# Fitting a minibinder to a mobile element transfer protein

The surface this binder covers is an arginine-rich patch of strands, loops and a bit of helix on a mobile element transfer protein from Streptomycetaceae. The binder, 86 residues long, meets it with its second and fourth helices.

Target sequence: MYQQHTDEAPPAAPSAATAPPAHEPFTIERGSFCIARCSCGWTGPARRSRDRARTDAEEHRSAP

Starting binder: NNKKFIEILEKEASRIIEKSKDDEDIADAVGTFLYRAYEAGYFGSKAMLEAFRNMLSVVRKKNPKLADEAIKDFAKFIKAIIKELQ

Computed backbone of the complex, before any changes:
């Protein structure tokens, strides 16, 4: 009788329908530096190494 | 308030510089300050320039050659901005 109506767990946790954060990072260059940025508004450190900035971007993509 | 924002950026960069053991991490901290001040629209302000001078003092105490490199990085950043305005 009440198994369907009254014992619903509260929707306290993010549901499985919650997609991973939409992190679409990219890099830009300014002067001596390459900087990872993301569509979510995040900005990484400025890096002298393009490879390191790309690593920052991938680490951000994988972050929770 | 651009002064308060710049002071926060300066303090964070200076803390990283003081604690860093890697010359490249020090240079990246300087570059991060420059870029973030630029991105926020405060590049070239009096507060930004004073903060950069203060950061140079911290870098110079650790390694005078890195302070010279930071000045070169600043100059290249300025040139890139001016080129974008043309």
């Amino acid at each position: 009788m009440y198994q369907q109506h009254t014992d619903e767990a509260p929707p306290a946790a993010p549901s499985a329908a919650t997609a991973p954060p939409a992190h679409e990072p990219f890099t830009i260059e300014r002067g001596s530096f390459c900087i990872a940025r993301c569509s979510c508004g995040w900005t990484g450190p400025a890096r002298r190494s393009r490879d390191r900035a790309r690593t920052d971007a991938e680490e951000h993509r994988s972050a929770p | 308030n651009n002064k308060k924002f710049i002071e926060i950026l300066e303090k964070e960069a200076s803390r990283i510089i003081e604690k860093s053991k890697d010359d490249e991490d020090i240079a990246d901290a300087v570059g991060t300050f420059l870029y973030r001040a630029y991105e926020a629209g405060y590049f070239g302000s009096k507060a930004m320039l004073e903060a950069f001078r203060n950061m140079l003092s911290v870098v110079r105490k650790k390694n005078p050659k890195l302070a010279d490199e930071a000045i070169k990085d600043f100059a290249k950043f300025i040139k890139a901005i001016i080129k974008e305005l043309q």

All structures and binding changes here are computed, not measured. Mutations are always in the binder, and each variant is built from and compared with the best design so far.

1. Would L34→M, E39→D and A70→L help or hurt the interaction? Prediction: they help. Where L34 had no steady contact, flexible M34 rests against target F33. The shorter D39 gives up the salt bridge to target R37, and position 70 stays out of contact. Binder E24 also gains a salt bridge to target R48. No single mutation can take the credit, and all three carry forward.

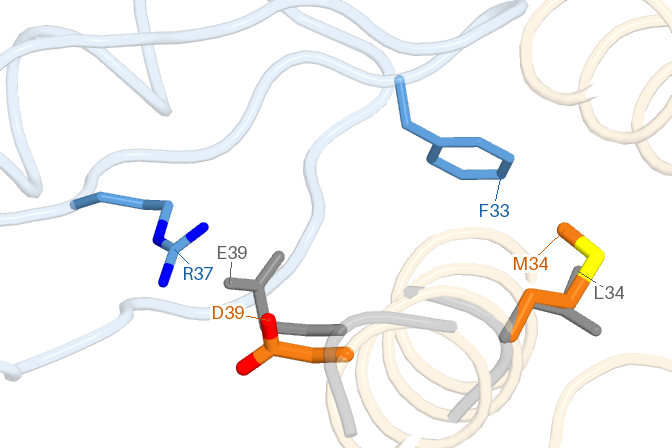
E39→D and L34→M beside target F33 and R37, with old side chains gray, new ones orange and target residues blue. Dashes in these pictures mark polar contacts in a single prediction; the description keeps to bonds found in a majority of the models.

2. Do Y35→L, D73→Y and E84→I make a better, worse or equivalent binder? Prediction: a far worse binder, with no reliable placement on the target. Y35 hydrogen-bonded to target R37, while D73 and E84 formed salt bridges with target R48 and R30. Trading polar groups for greasier ones probably leaves these arginines short of partners.

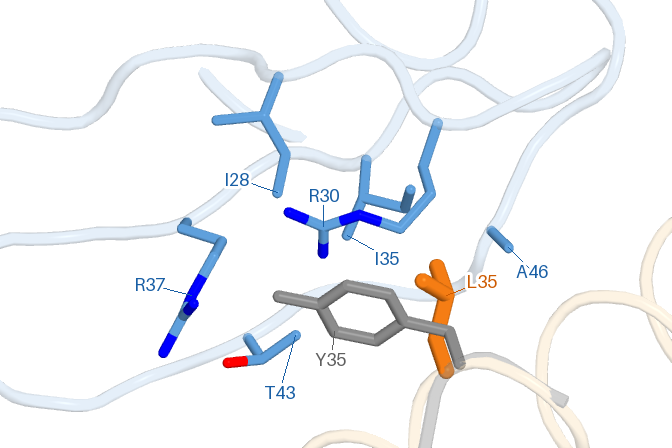
Y35→L, laid onto the earlier design's pose, near target I28, R30, I35, R37 and T43.

3. Put plainly, do D25→L, D28→Q and Y38→K help or harm binding? Prediction: they harm it badly, leaving the docking uncertain. D25 paired with target R52, and D28 with target R47 and R52. Both negative charges go, and a positive lysine replaces the ring lying against target R30. The likely problem is a poor charge match.

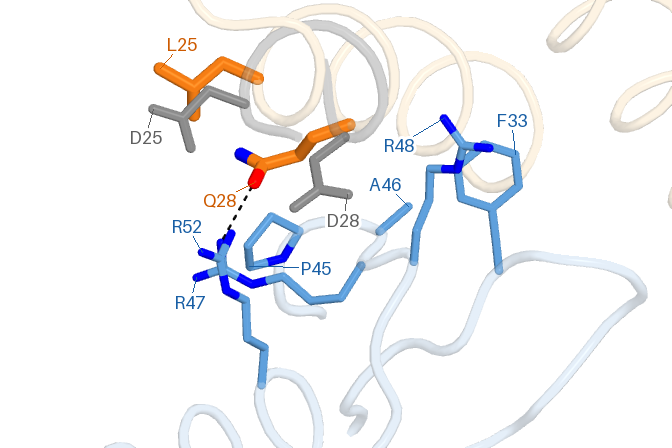
D28→Q and D25→L with target A46, R47, R48 and R52.

4. Could A27→Y, L66→E and F77→Q give a tighter hold? Prediction: no, a looser hold. Y27 leans on target R48 as the alanine did, and E66 loses the leucine's faint contact there. Q77 hydrogen-bonds to target S32, whereas F77 lay against target R30. Binder E24 also loses its bridge to target R48, and M34 leaves target F33, which may outweigh the new contacts.

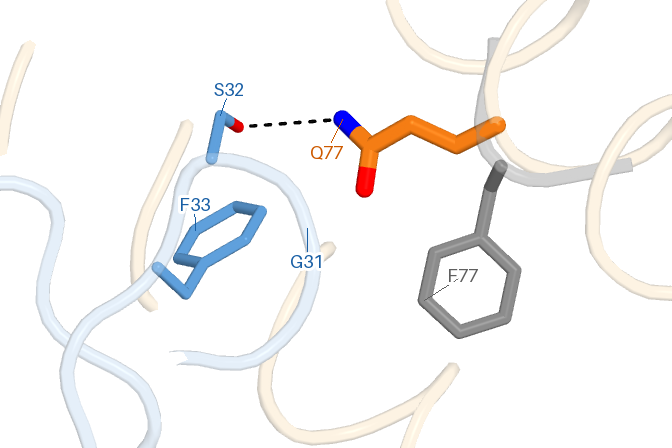
F77→Q, with the old binder laid onto the new pose, near target G31, S32 and F33.

5. Would Y38→A help or hurt? Prediction: it hurts. The tyrosine lies against target R30, which alanine hardly reaches. Binder Y35 gains hydrogen bonds to the target backbone but leaves target T43. An aromatic ring offers arginine a broad surface to rest on, and losing it plausibly explains the drop.

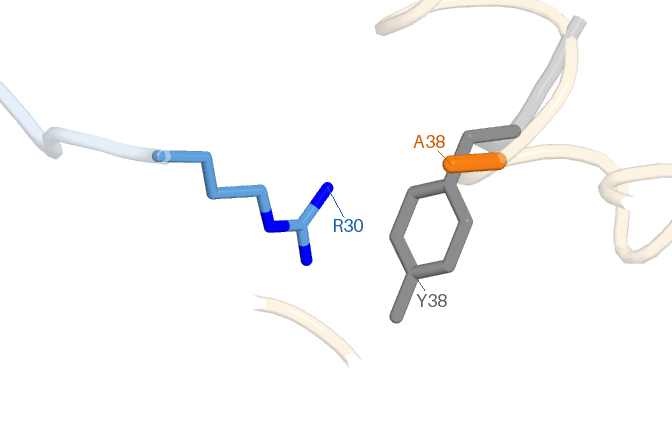
Y38→A beside target R30.

6. Is the binder better, worse or equivalent with R36→L and L66→M? Prediction: far worse. R36 only grazed target T43 and G44, and L36 still grazes T43. Position 66 brushes target R48 either way. Binder Y35 rearranges as in the previous variant, but these modest changes don't explain so large a loss.

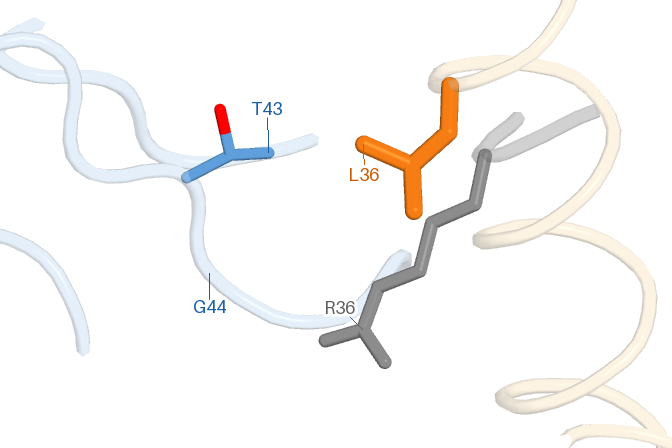
R36→L beside target T43 and G44.

7. Do G44→F and I78→R help or harm binding? Prediction: they help greatly, and both carry forward. Neither binder position 44, in a loop, nor 78, in the fourth helix, holds a steady target contact before or after. An effect on the binder's own fold is conceivable, but the contacts offer no explanation.

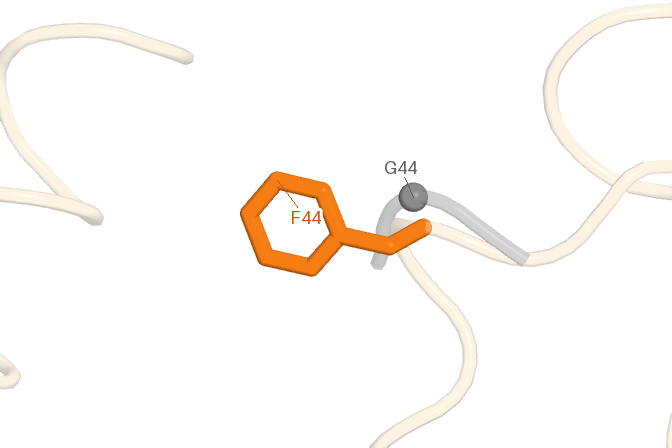
G44→F, with no target residue close enough to be drawn.

8. Could T32→L and E69→Q tighten the hold? Prediction: no, a far looser hold, without a trustworthy pose. Binder T32 hydrogen-bonded to the backbone of target A46, which a leucine side chain cannot do. E69 formed a salt bridge with target R48, and glutamine lacks the charge. This variant alone cannot separate the two effects.

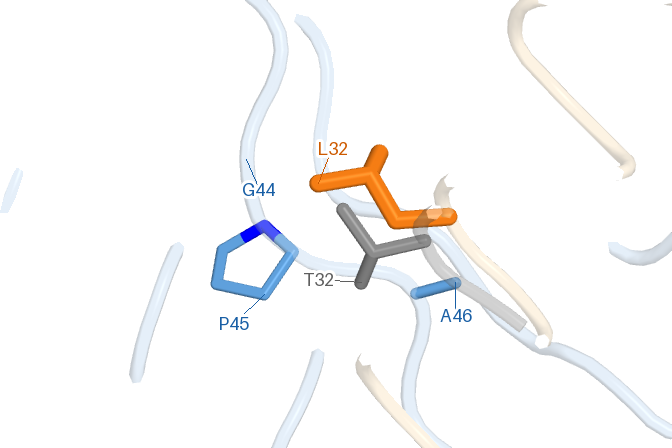
T32→L beside target G44, P45 and A46.

9. Would G31→S, F77→N and E84→R help or hurt? Prediction: they hurt severely, and the binder has no convincing position. Binder G31 lightly touched target F33 and A46, so serine might crowd that spot. F77 lay against target R30 and E84 formed a salt bridge with it. Removing the ring and reversing the charge probably makes a poor home for that arginine.

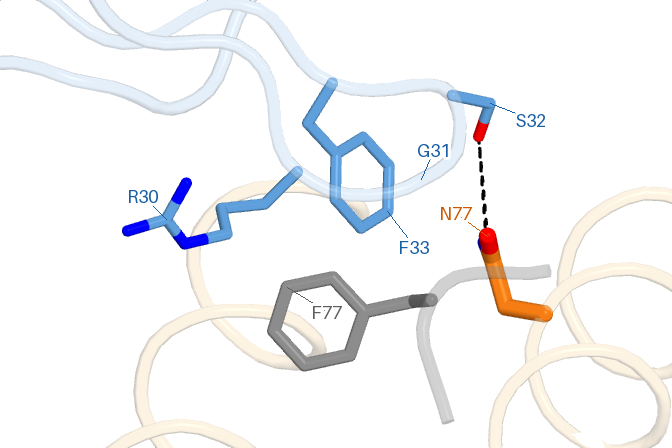
F77→N near target R30, G31, S32 and F33.

10. How do E69→V, D73→Y and K76→R rate: better, worse or equivalent? Prediction: far worse. V69 loses contact with target R48. Y73 sits against target S32, F33 and R48, but offers R48 a hydrogen bond in place of a salt bridge. R76, like the lysine, only skims target G31 and S32. Binder E24 loses its bridge too, so stripping R48 of its salt bridges is the likeliest cause.

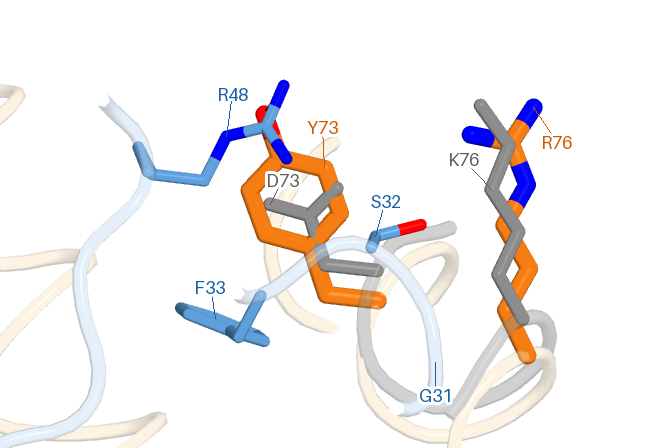
D73→Y and K76→R with target G31, S32, F33 and R48.

11. Does A27→Y on its own help or harm binding? Prediction: it harms it greatly. Tyrosine still touches target R48, but binder E24 and E69 both lose their salt bridges to that arginine, and D28 slips off target A46. The bulky ring seems to disrupt an arrangement that alanine leaves room for, and may have contributed to the loss in variant 4.

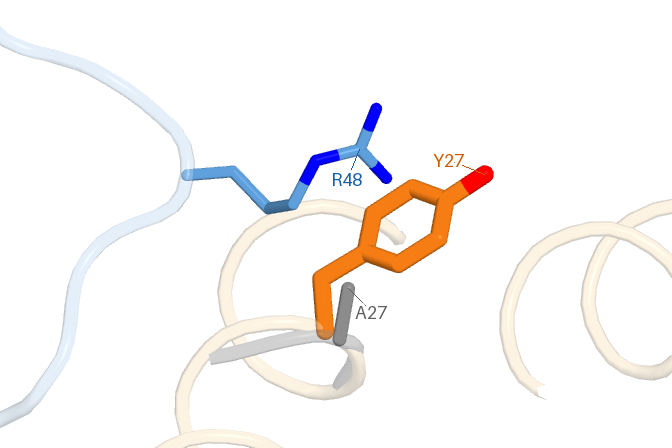
A27→Y, with the old binder laid onto the new pose, beside target R48.

12. Could E69→D give a tighter hold? Prediction: no, a much looser one. Aspartate keeps the charge but is one carbon shorter, and the salt bridge to target R48 gives way to no steady contact at all. Reach appears to matter here.

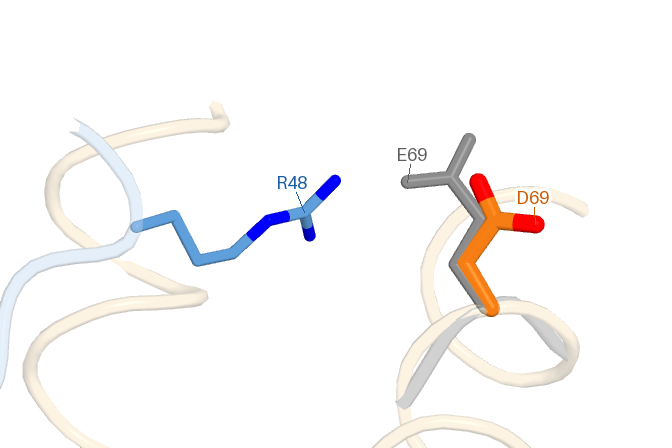
E69→D beside target R48.

13. Would T32→I, L66→W and K76→N help or hurt? Prediction: they hurt badly, and no dependable pose emerges. L66 and K76 had only glancing contacts with the target. Isoleucine is branched like threonine but lacks the hydroxyl to bond with the backbone of target A46. That makes position 32 a suspect again, though a large tryptophan near target R48 could also be responsible.

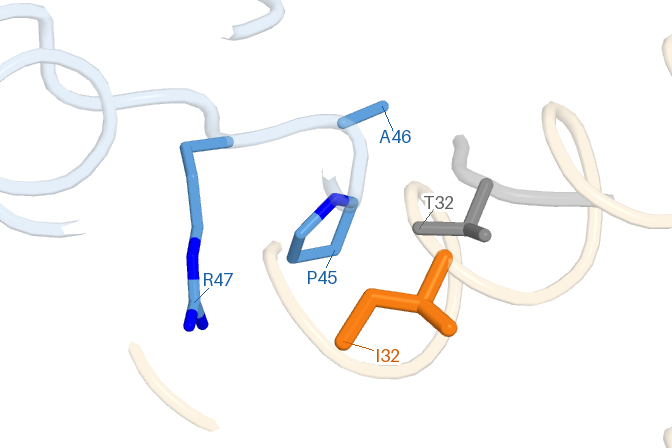
T32→I beside target P45, A46 and R47.

14. Does Y35→S make a better, worse or equivalent binder? Prediction: a better binder, so it carries forward. The tyrosine covered target I28, I35 and T43 and hydrogen-bonded to target R37. Serine instead hydrogen-bonds to target R30. Binder Y38 now settles against that arginine, and D39 gains salt bridges to target R30 and R37. The small side chain apparently lets its neighbors engage.

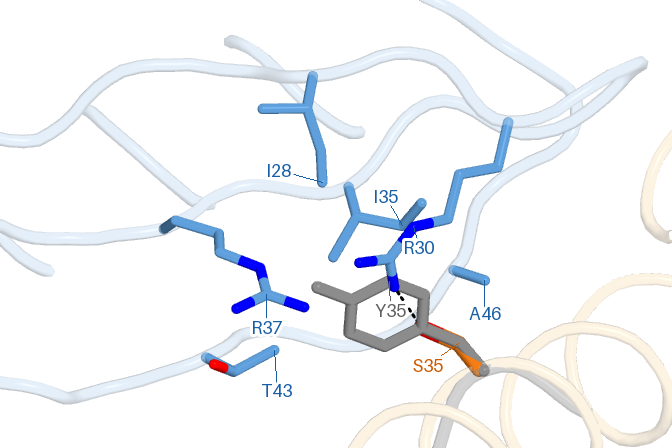
Y35→S among target I28, R30, I35, R37 and T43.

15. Do E18→R, S35→Q and D39→E help or harm binding? Prediction: they harm it. Position 18, in the first helix, stays out of contact. Q35 keeps the hydrogen bond to target R30 and touches target I35, but E39 rests on target T43 without the bridges to R30 and R37. Binder R36 gains hydrogen bonds to the target backbone, which seem not to make up for the lost charge pairs.

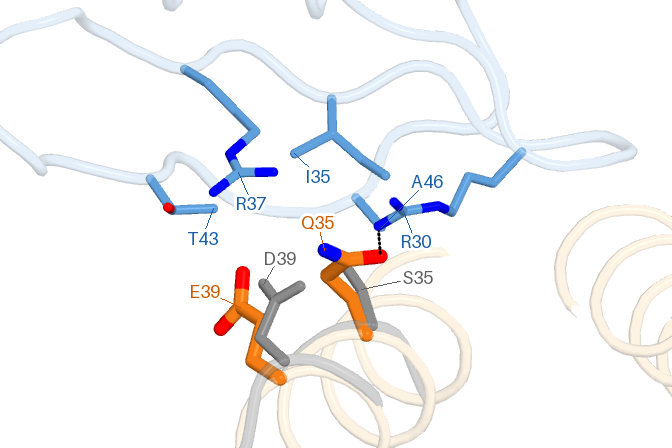
S35→Q and D39→E near target R30, I35, R37 and T43.

16. Could E69→Q alone tighten the hold? Prediction: no, the hold stays similar, and E69 is kept. Glutamine has glutamate's length and replaces the salt bridge to target R48 with a hydrogen bond. Set beside the aspartate result, this suggests that reach matters more than charge here. It also points to T32→L as the trouble in variant 8, although that design still had Y35.

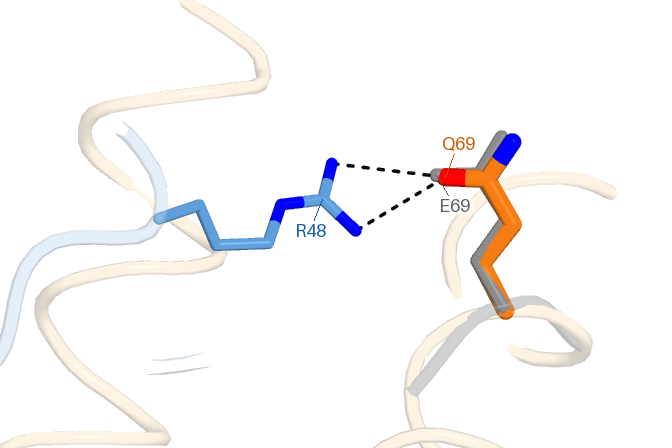
E69→Q beside target R48.

The best design overall is variant 14, which carries L34→M, Y35→S, E39→D, G44→F, A70→L and I78→R. Its interface is modelled with confidence, and it is predicted to bind far better than the starting design.

Final binder: NNKKFIEILEKEASRIIEKSKDDEDIADAVGTFMSRAYDAGYFFSKAMLEAFRNMLSVVRKKNPKLADELIKDFAKFRKAIIKELQ

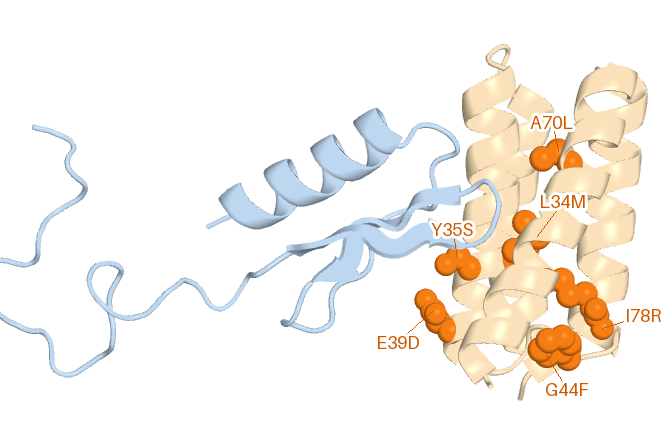
The final complex, with the target pale blue, the binder pale orange and side chains that differ from the start as orange spheres.

So what does this target want? The predictions favor acidic and polar side chains placed to reach its arginines. Target R48 pairs with binder E24, E69 and D73, with a small alanine alongside at 27. Position 69 seems to need a long polar side chain, either glutamate or glutamine. Binder D25 and D28 serve target R52 and R47, while T32 bonds to the backbone of target A46, though these three were only ever changed alongside other positions.

Around target R30, the predictions favor aromatic Y38 and F77, a small serine at 35, and acids at 39 and 84, with D39 also reaching target R37. Binder M34 rests on target F33. F44 and R78 are worth keeping together, although their predicted benefit is unexplained.

The changes to avoid are bulk at 27, shortening 69 and trimming 38 to alanine. On the less direct evidence of combined mutations, the predictions also disfavor a hydrophobic residue at 32 and replacing the acids that face the target's arginines with greasy or positive side chains.